# Reshaping a nanobody around a loop leucine

A leucine sits in a long loop of this target, an oily side chain flanked by asparagine and aspartate, and the starting nanobody's binding loops (the CDRs) gather around it. The target is a bacterial protein, despite its annotated name, "RNA signal recognition particle 4.5S RNA".

Target sequence: MAKYVDGFVIKVKKKNMPAYKKMAKLGKKIWLEYGALDYYECAADEFVPWGQGFPKMCNLKKDETILFSFIVYKSKAHRNKVNEKVHADPRMNLDNYDMPFDPKGFALAGFNVLMSK

Starting nanobody: QVQLVESGGGLVQAGGSLRLSCAASGRTDSIKYTGWFRQAPGKEREFVAAITMSVGKAYYADSVKGRFTISRDNAKNTVYLQMNSLKPEDTAVYYCAALTKPTWSAFLEGYYDYWGQGTQVTVSS

Here is the predicted structure of the unmutated complex.
């Protein structure tokens, strides 16, 4: 069966990167514990000037950067099972974390893997 | 099962204030977060603010920070949104919503299990 990906594009204020990384470290642990195949948090390094580009498409501000993050699963059904468990885990509450990004700068979608190794 | 009822909407001049209330009934002990969302005509529904029911930690959209305050009264099962320094851009139907799962995504409307019917806020210039 084709693998499945949850993909995230997130604008984060540069000053909030330490808070983001703290949350991401825990998220990585929890998703992998419940069986995600891979977990990636990728910070923008270099933008190319071709096409609209990420900055324009995201309405990126001068004090912001972009996270390109994704979680890999065996299938869509597997993703649903993992996410059900993750979002029931008591460690996933906000009591101990600041929200490091504005909701308008957050995008999430599910993707079918068309090809991979 | 949770029911939510908003109140406190109305017409107000720019610069004025309103206080919205969200009264919860039913299995209110299951609520982890209460949030406020709004939808202006022709726009998508957007996150405004959320509060954790356990410790009262508040989160705000950037567009309302410093002007809006979310608070809770657990004895009355009610969450409030104090809206100060109102602008015409704040004109919208305001919805309260309850989320019963522990999640970081308290700003995503799709995670909220229960919704109120909405209350209209109109800010005149």
């Amino acid at each position: 069966m084709a693998k499945y990906v949850d993909g995230f594009v997130i604008k984060v204020k540069k000053k909030n990167m330490p808070a983001y990384k703290k949350m991401a470290k825990l998220g990585k642990k929890i998703w992998l514990e419940y069986g995600a195949l891979d977990y990636y948090e990728c910070a923008a390094d270099e933008f190319v000037p071709w096409g609209q580009g990420f900055p324009k498409m995201c309405n990126l501000k001068k004090d912001e950067t972009i996270l390109f993050s994704f979680i890999v699963y065996k299938s869509k059904a597997h993703r649903n099972k993992v996410n059900e468990k993750v979002h029931a885990d008591p460690r996933m509450n906000l009591d101990n974390y600041d929200m490091p990004f504005d909701p308008k700068g957050f995008a999430l979608a599910g993707f079918n893997v068309l090809m991979s190794k | 099962q949770v029911q939510l009822v908003e109140s406190g909407g109305g017409l107000v001049q720019a610069g004025g204030s309103l206080r919205l209330s969200c009264a919860a009934s039913g299995r209110t002990d299951s609520i982890k977060y209460t949030g406020w969302f709004r939808q202006a005509p022709g726009k998508e529904r957007e996150f405004v603010a959320a509060i954790t029911m356990s410790v009262g930690k508040a989160y705000y959209a950037d567009s309302v920070k410093g002007r809006f305050t979310i608070s809770r009264d657990n004895a009355k099962n009610t969450v409030y949104l104090q809206m100060n320094s109102l602008k015409p851009e704040d004109t919208a139907v305001y919805y309260c919503a309850a989320l019963t799962k522990p999640t970081w995504s308290a700003f995503l409307e799709g995670y909220y299990d229960y919704w109120g019917q909405g209350t209209q806020v109109t800010v005149s210039s």

Every structure and outcome here is computed, with a prediction rather than an experiment deciding how each mutant scores. Residues are numbered sequentially along each chain, without an antibody numbering scheme. Swaps are always in the nanobody, and each mutant is built from and compared with the best design so far.

## 1. Ser105Phe

Ser105, in CDR3, has no lasting contact with the target. With phenylalanine there, the mutant scores far above the starting design and becomes the best design so far.

The new ring lies against the target's His87 and Phe106, although the nanobody's Thr103 loses a backbone hydrogen bond to target Met92. Phenylalanine probably fills an aromatic nook that serine is too small to reach.

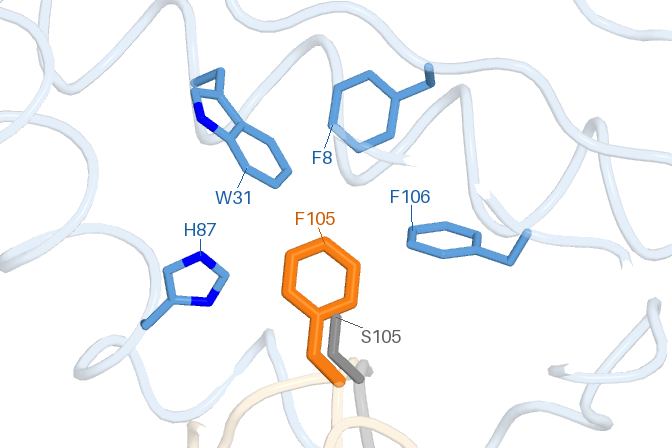
Ser105Phe near target Phe8, Trp31, His87 and Phe106, with the old side chain gray, the new one orange and target residues blue. The close-ups each come from a single predicted structure, whose polar contacts are dashed; some don't hold up in repeat predictions, and the text doesn't count them.

## 2. Val55Lys + Thr100Arg

Val55 in CDR2 rests against target Asp95, while Thr100 in CDR3 has no steady partner. The pair is predicted to bind better, and both swaps are carried forward.

Lys55 still touches Asp95, and Arg100 finds no partner. The nanobody's Thr52 settles closer to Asp95, while its Trp104 loses a backbone hydrogen bond to target Met92. Added positive charge may suit this acidic loop, but neither swap can claim the credit alone.

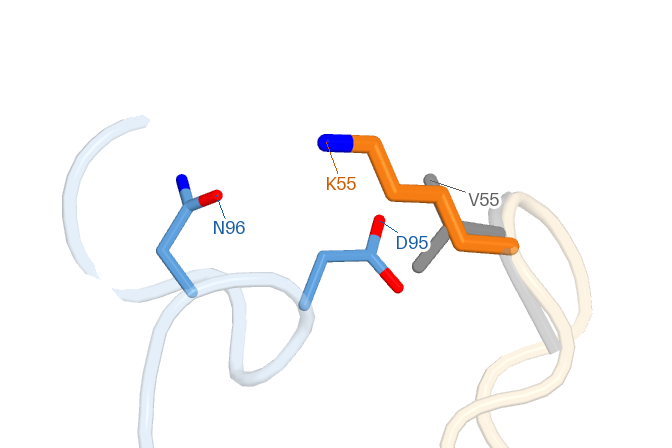
Val55Lys beside target Asp95 and Asn96.

## 3. Lys55Tyr + Phe107Asn

Lys55 touches target Asp95, and CDR3's Phe107 nestles among target Met99, Phe101, Pro103 and Phe106. This mutant is expected to reduce affinity sharply and is dropped.

The model cannot place it reliably, so its contacts are unknown. A small polar amide seems a poor substitute for a ring in such oily surroundings, though Tyr55 may contribute too.

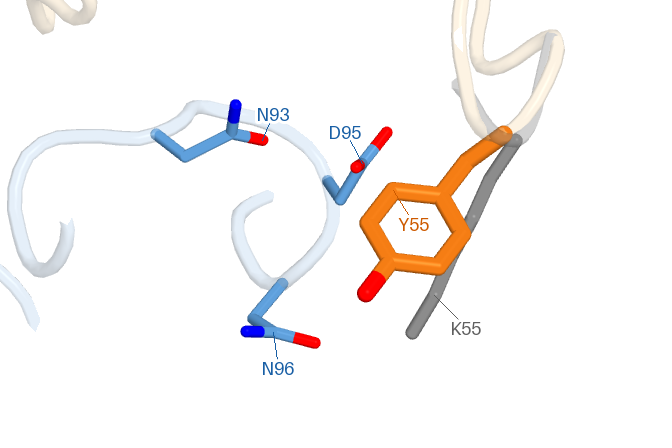
Lys55Tyr, laid onto the earlier design's pose, with target Asn93, Asp95 and Asn96.

## 4. Asp29Phe + Ile31Thr

Both residues belong to CDR1, and neither holds on to the target. The mutant scores about level with the best design so far and is not kept.

The replacements make no lasting contact either, so these positions appear to lie outside the interface.

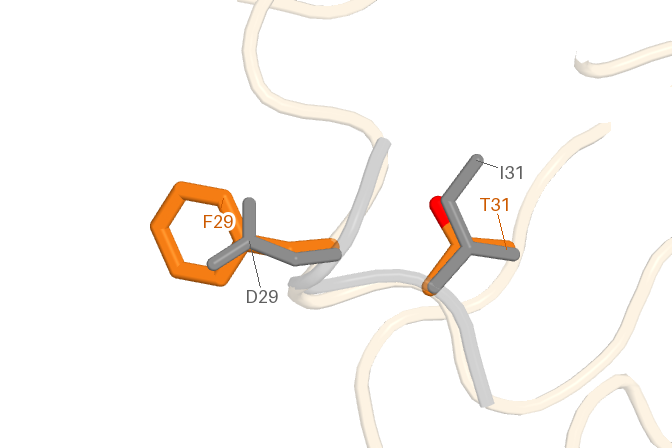
Asp29Phe and Ile31Thr, with no target residue near enough to draw.

## 5. Tyr33Val + Tyr111Val

Tyr33 in CDR1 leans on target Leu94 and hydrogen bonds to its backbone. Tyr111 in CDR3 touches and hydrogen bonds to target His87. The double swap is far inferior by the score and is discarded.

Val33 only grazes Leu94, and Val111 loses His87. The nanobody's Phe105 picks up target Trp31, but its Pro102 loses contact with target Pro90 and a backbone bond to Asn93. Valine has neither tyrosine's reach nor its hydroxyl, which could matter at both positions.

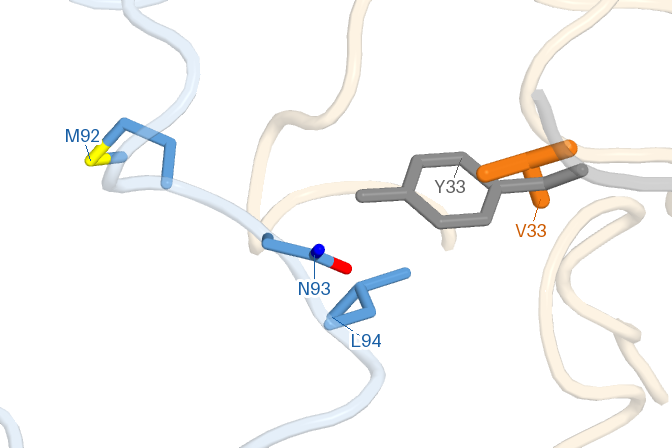
Tyr33Val beside target Met92, Asn93 and Leu94.

## 6. Asp29Phe

Here Asp29, which has no target partner, changes alone. Predicted binding is essentially unchanged, and the swap is not adopted.

Phe29 stays clear of the target. The nanobody's Lys101 now touches target His87, without evident benefit.

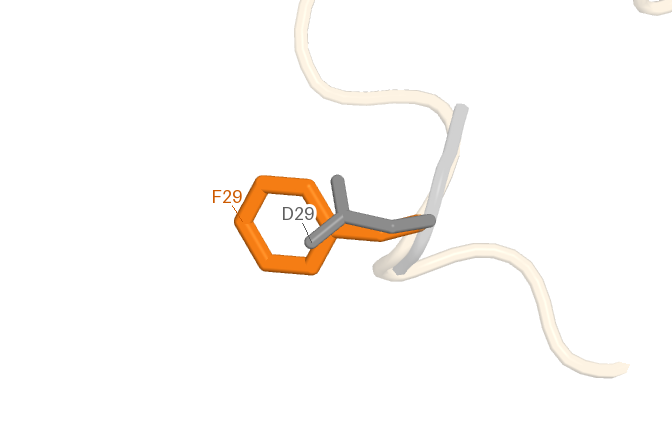
Asp29Phe, with no target residue near enough to draw.

## 7. Tyr33Arg + Tyr59Gly

Tyr33 holds target Leu94. Tyr59, in CDR2, lies along target Leu94, Tyr97, Asp98 and Met99, hydrogen bonding to the backbones of Leu94 and Tyr97. The mutant is predicted to bind much worse and is set aside.

Arg33 still touches Leu94 but lacks the hydrogen bond, and Gly59 makes no steady contact. The likely cost is a weaker hold on the loop's exposed backbone, though the two swaps cannot be separated.

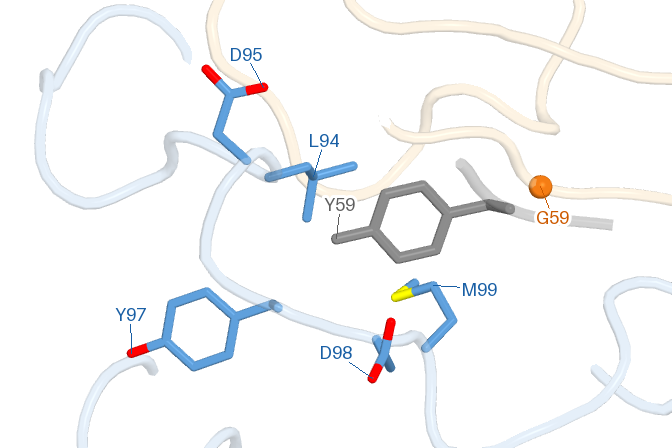
Tyr59Gly beside target Leu94, Asp95, Tyr97, Asp98 and Met99.

## 8. Asp29Phe + Thr34Ser + Tyr59Gln

CDR1's Asp29 and Thr34 have no steady target contact, while Tyr59 lines the target loop from Leu94 to Met99. The result is roughly a tie, so the best design so far stands.

Phe29 and Ser34 stay out of the interface. Gln59 gives up the ring's packing but hydrogen bonds to the backbones of target Tyr97 and Met99. Elsewhere, the nanobody's Lys101 gains target His87, and its Asp62 loses a hydrogen bond to target Asp102. An amide that pairs with backbone can apparently stand in for this tyrosine.

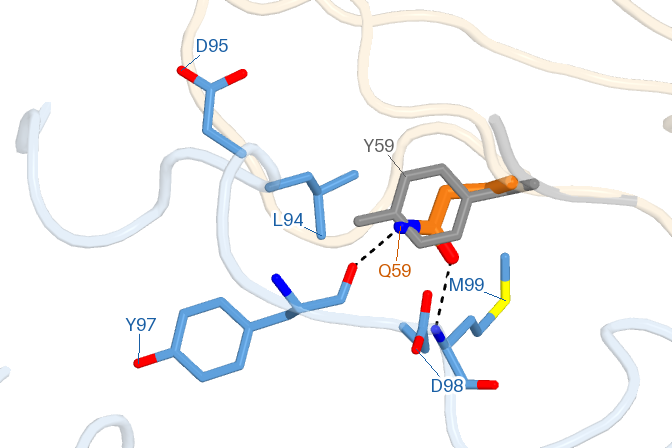
Tyr59Gln beside target Leu94, Asp95, Tyr97, Asp98 and Met99.

## 9. Lys57Val + Tyr59Asp + Pro102Lys

Lys57 in CDR2 touches target Asp95 and forms a salt bridge with Asp98, and Tyr59 follows the same loop. CDR3's Pro102 fits against target Ala88, Pro90 and Asn93, with a backbone bond to Asn93. Together the swaps are predicted to diminish binding greatly, and none is kept.

No trustworthy pose emerges. Removing a positive charge and adding a negative one near Asp98 is plausibly costly, as is losing a proline that may stiffen CDR3.

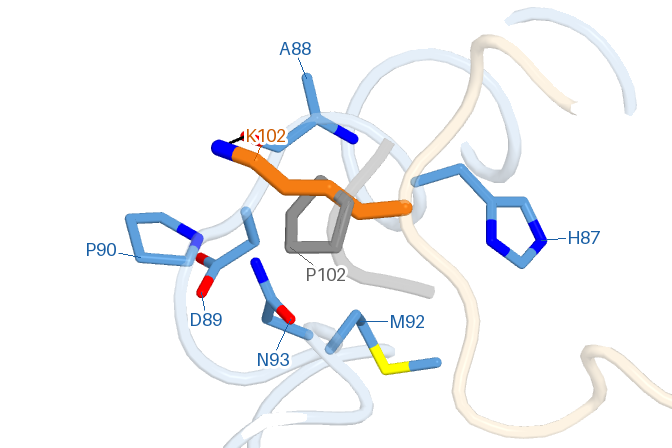
Pro102Lys near target His87, Ala88, Asp89, Pro90, Met92 and Asn93.

## 10. Thr103Glu + Trp104Asn

In CDR3, Thr103 touches and hydrogen bonds to target His87. Trp104 sits among target Met23, Leu26, Gly27, Met92, Leu94 and Tyr97, bonding to the Met92 backbone. The mutant scores far below the best design so far and is dropped.

Its position on the target is too uncertain to read contacts from. Asparagine would leave a largely hydrophobic pocket underfilled, a likely explanation, although the glutamate may also be at fault.

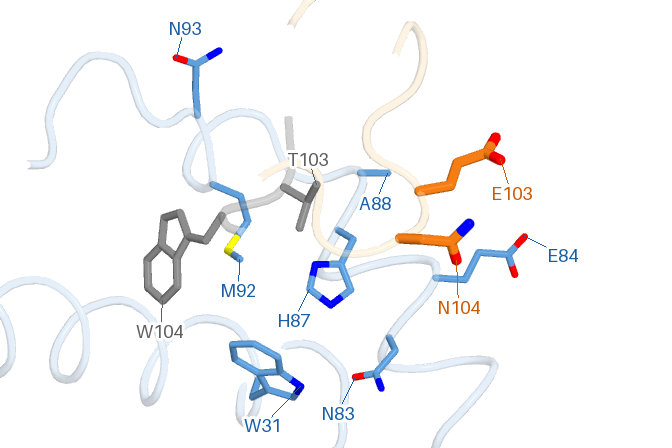
Trp104Asn and Thr103Glu, laid onto the earlier design's pose, near target Trp31, His87, Met92 and Asn93.

## 11. Tyr111Ala

Tyr111 meets target His87 through both packing and a hydrogen bond. Trimming it to alanine is expected to reduce affinity, so the tyrosine stays.

Ala111 makes no lasting contact, and the rest of the interface holds. Because this swap comes alone, it is good evidence that the tyrosine contributes, probably by reaching His87.

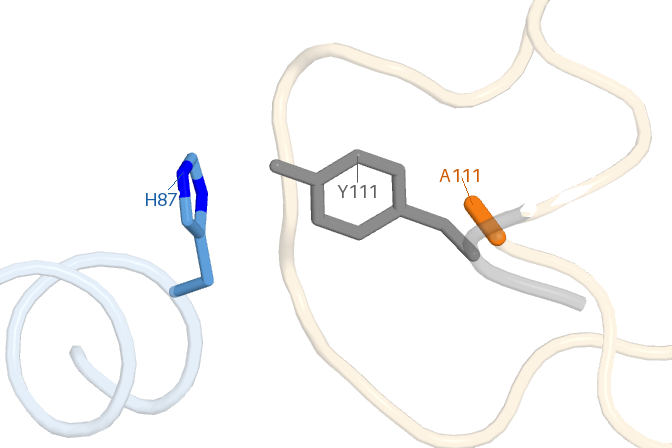
Tyr111Ala beside target His87.

## 12. Tyr33His + Thr103Gln + Tyr111Thr

Tyr33 holds target Leu94, while Thr103 and Tyr111 both touch and hydrogen bond to target His87. By the score this mutant is far inferior, and it goes no further.

Gln103 keeps its hold on His87 and adds a backbone bond to target Met92. His33, however, scarcely reaches Leu94, and Thr111 loses His87. The nanobody's Pro102 also shifts toward target Asp89 and Met92, losing its bond to Asn93. The shortened tyrosine positions are the likelier causes.

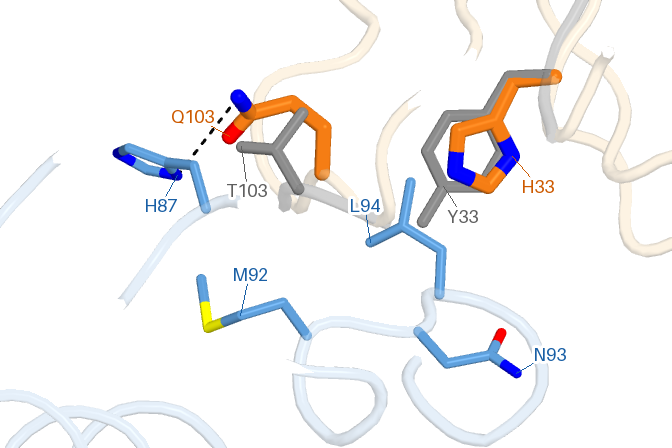
Thr103Gln and Tyr33His with target His87, Met92, Asn93 and Leu94.

## 13. Asp29Phe + Met53Ala + Tyr59Gln

Asp29 and CDR2's Met53 have no steady target contact, and Tyr59 runs along target Leu94, Tyr97, Asp98 and Met99. This combination is predicted to boost binding and becomes the best design so far, with all three swaps retained.

Gln59 again bonds to the backbones of target Tyr97 and Met99, and now also nestles against Leu94 and Met99. The nanobody's Trp104 regains its backbone bond to target Met92, and its Lys101 touches target His87. Neither Phe29 nor Ala53 makes contact.

Mutant 8, which tied, had Thr34Ser instead of Met53Ala. Perhaps Ala53 lets CDR2 settle, or Ser34 was masking a gain. The contacts cannot tell us which.

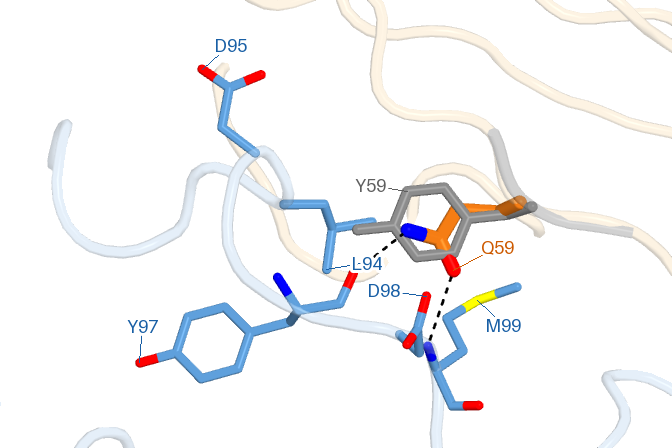
Tyr59Gln with target Leu94, Asp95, Tyr97, Asp98 and Met99.

## 14. Phe105Ile

Phe105 now touches target Phe8, His87 and Phe106. With isoleucine in its place, the design is predicted to bind far worse, so phenylalanine stays.

Ile105 reaches only Phe106. The nanobody's Lys101 loses target His87, Thr103 loses its hydrogen bond there, and Pro102 shifts, breaking its bond to target Asn93. Being hydrophobic seems insufficient here: a flat ring probably spans the nook in a way a branched chain cannot.

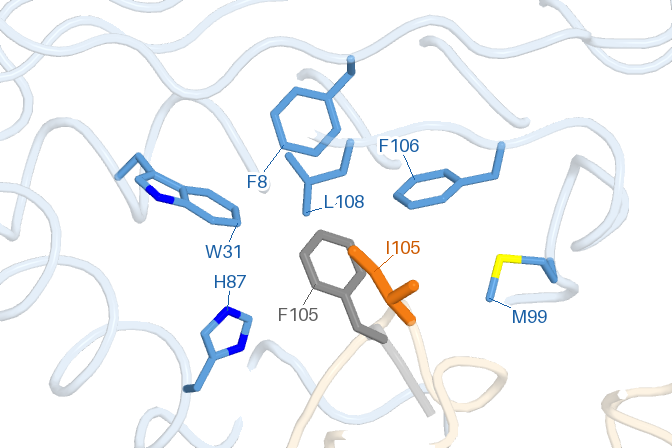
Phe105Ile among target Phe8, Trp31, His87, Met99, Phe106 and Leu108.

## 15. Tyr33Asn + Lys55Leu

Tyr33 holds target Leu94. Lys55 touches target Asp95, bonds to it through the nanobody's backbone, and hydrogen bonds to target Asn96. The mutant scores below the best design so far and is not kept.

Asn33 loses Leu94, though the nanobody's Lys57 gains contact with it. Leu55 keeps the Asp95 contacts but loses the Asn96 bond, and the nanobody's Pro102 again loses its bond to target Asn93. Either swap could account for the decline, since both remove a hydrogen bond to the loop.

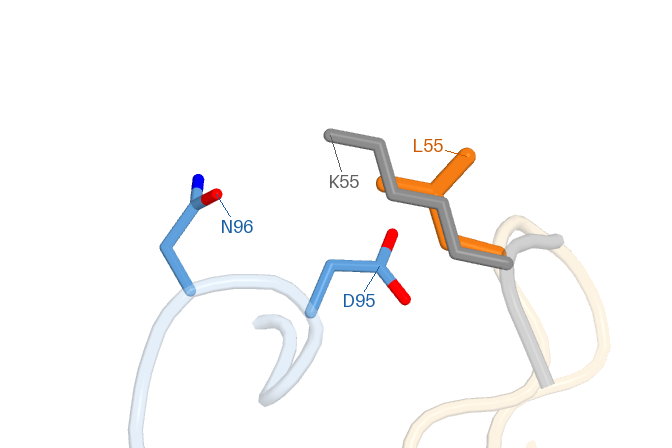
Lys55Leu beside target Asp95 and Asn96.

## 16. Trp104Phe

Trp104 fills the pocket formed by target Met23, Leu26, Gly27, Met92 and Leu94, bonding to the Met92 backbone through both its side chain and its main chain. Phenylalanine leaves predicted affinity about where it was, and tryptophan remains.

Phe104 loses Leu26, Gly27 and the side-chain bond, but keeps the other contacts and adds target Tyr97. The neighbouring Phe105 gains target Trp31. A smaller nonpolar ring appears to be enough, so tryptophan's own hydrogen bond looks dispensable.

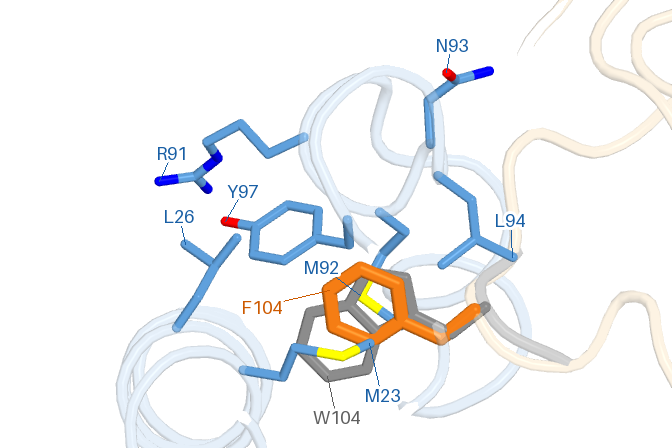
Trp104Phe among target Met23, Leu26, Met92, Leu94 and Tyr97.

## 17. Trp104Tyr + Phe105His

Trp104 occupies the pocket between target Met23 and Leu94, and Phe105 meets target Phe8, His87 and Phe106. The pair is expected to reduce affinity greatly and is discarded.

Tyr104 touches target Trp31, Met92 and Tyr97, abandoning Met23, Leu26, Gly27 and Leu94. His105 keeps His87 and Phe106 but loses Phe8. Both new rings carry polar groups that may sit poorly in these oily sites, though either swap could dominate.

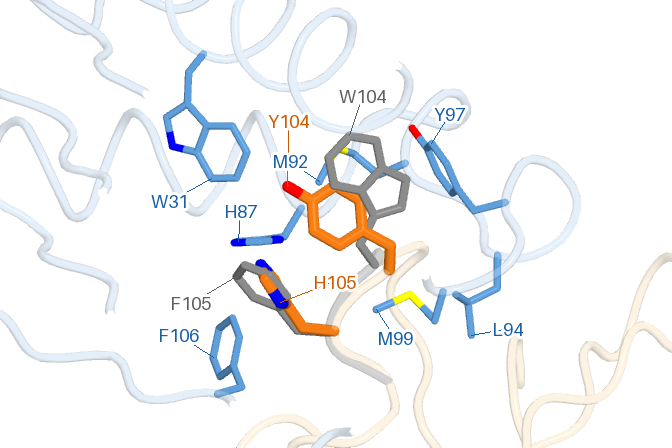
Trp104Tyr and Phe105His with target Trp31, His87, Met92, Leu94, Tyr97, Met99 and Phe106.

## The overall best design

Mutant 13 is the overall best, scoring far above the start with a confidently predicted interface. It carries Asp29Phe + Met53Ala + Val55Lys + Tyr59Gln + Thr100Arg + Ser105Phe.

Its sequence: QVQLVESGGGLVQAGGSLRLSCAASGRTFSIKYTGWFRQAPGKEREFVAAITASKGKAQYADSVKGRFTISRDNAKNTVYLQMNSLKPEDTAVYYCAALRKPTWFAFLEGYYDYWGQGTQVTVSS

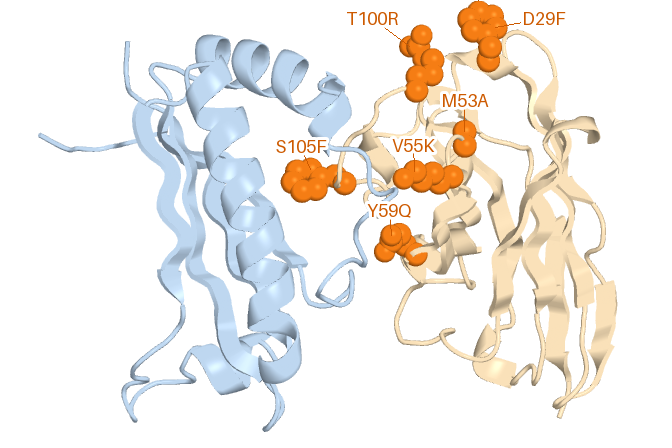
The whole final complex, target pale blue and nanobody pale orange, with side chains that differ from the start as orange spheres.

## What this target wants

The predictions favor nonpolar rings in CDR3. The clearest case is phenylalanine at nanobody position 105, against target Phe8, His87 and Phe106, where serine and isoleucine both score far lower. Position 104 accepts tryptophan or phenylalanine. Tyr111 is favored for reaching target His87. Keeping Phe107 and Pro102 looks prudent, although they were only changed alongside other residues.

Along the target loop from Leu94 to Met99, the predictions favor hydrogen bonding and positive charge: the nanobody's Tyr33 at Leu94, glutamine or tyrosine at 59 to pair with the backbone, and lysines at 55 and 57 near Asp95 and Asp98. This evidence comes from combined swaps and is less certain. Position 29 seems to matter little.

The modelled outcomes argue against shortening Tyr33 or Tyr111, putting polar side chains at 104, 105 or 107, and bringing negative charge toward the target's acidic loop.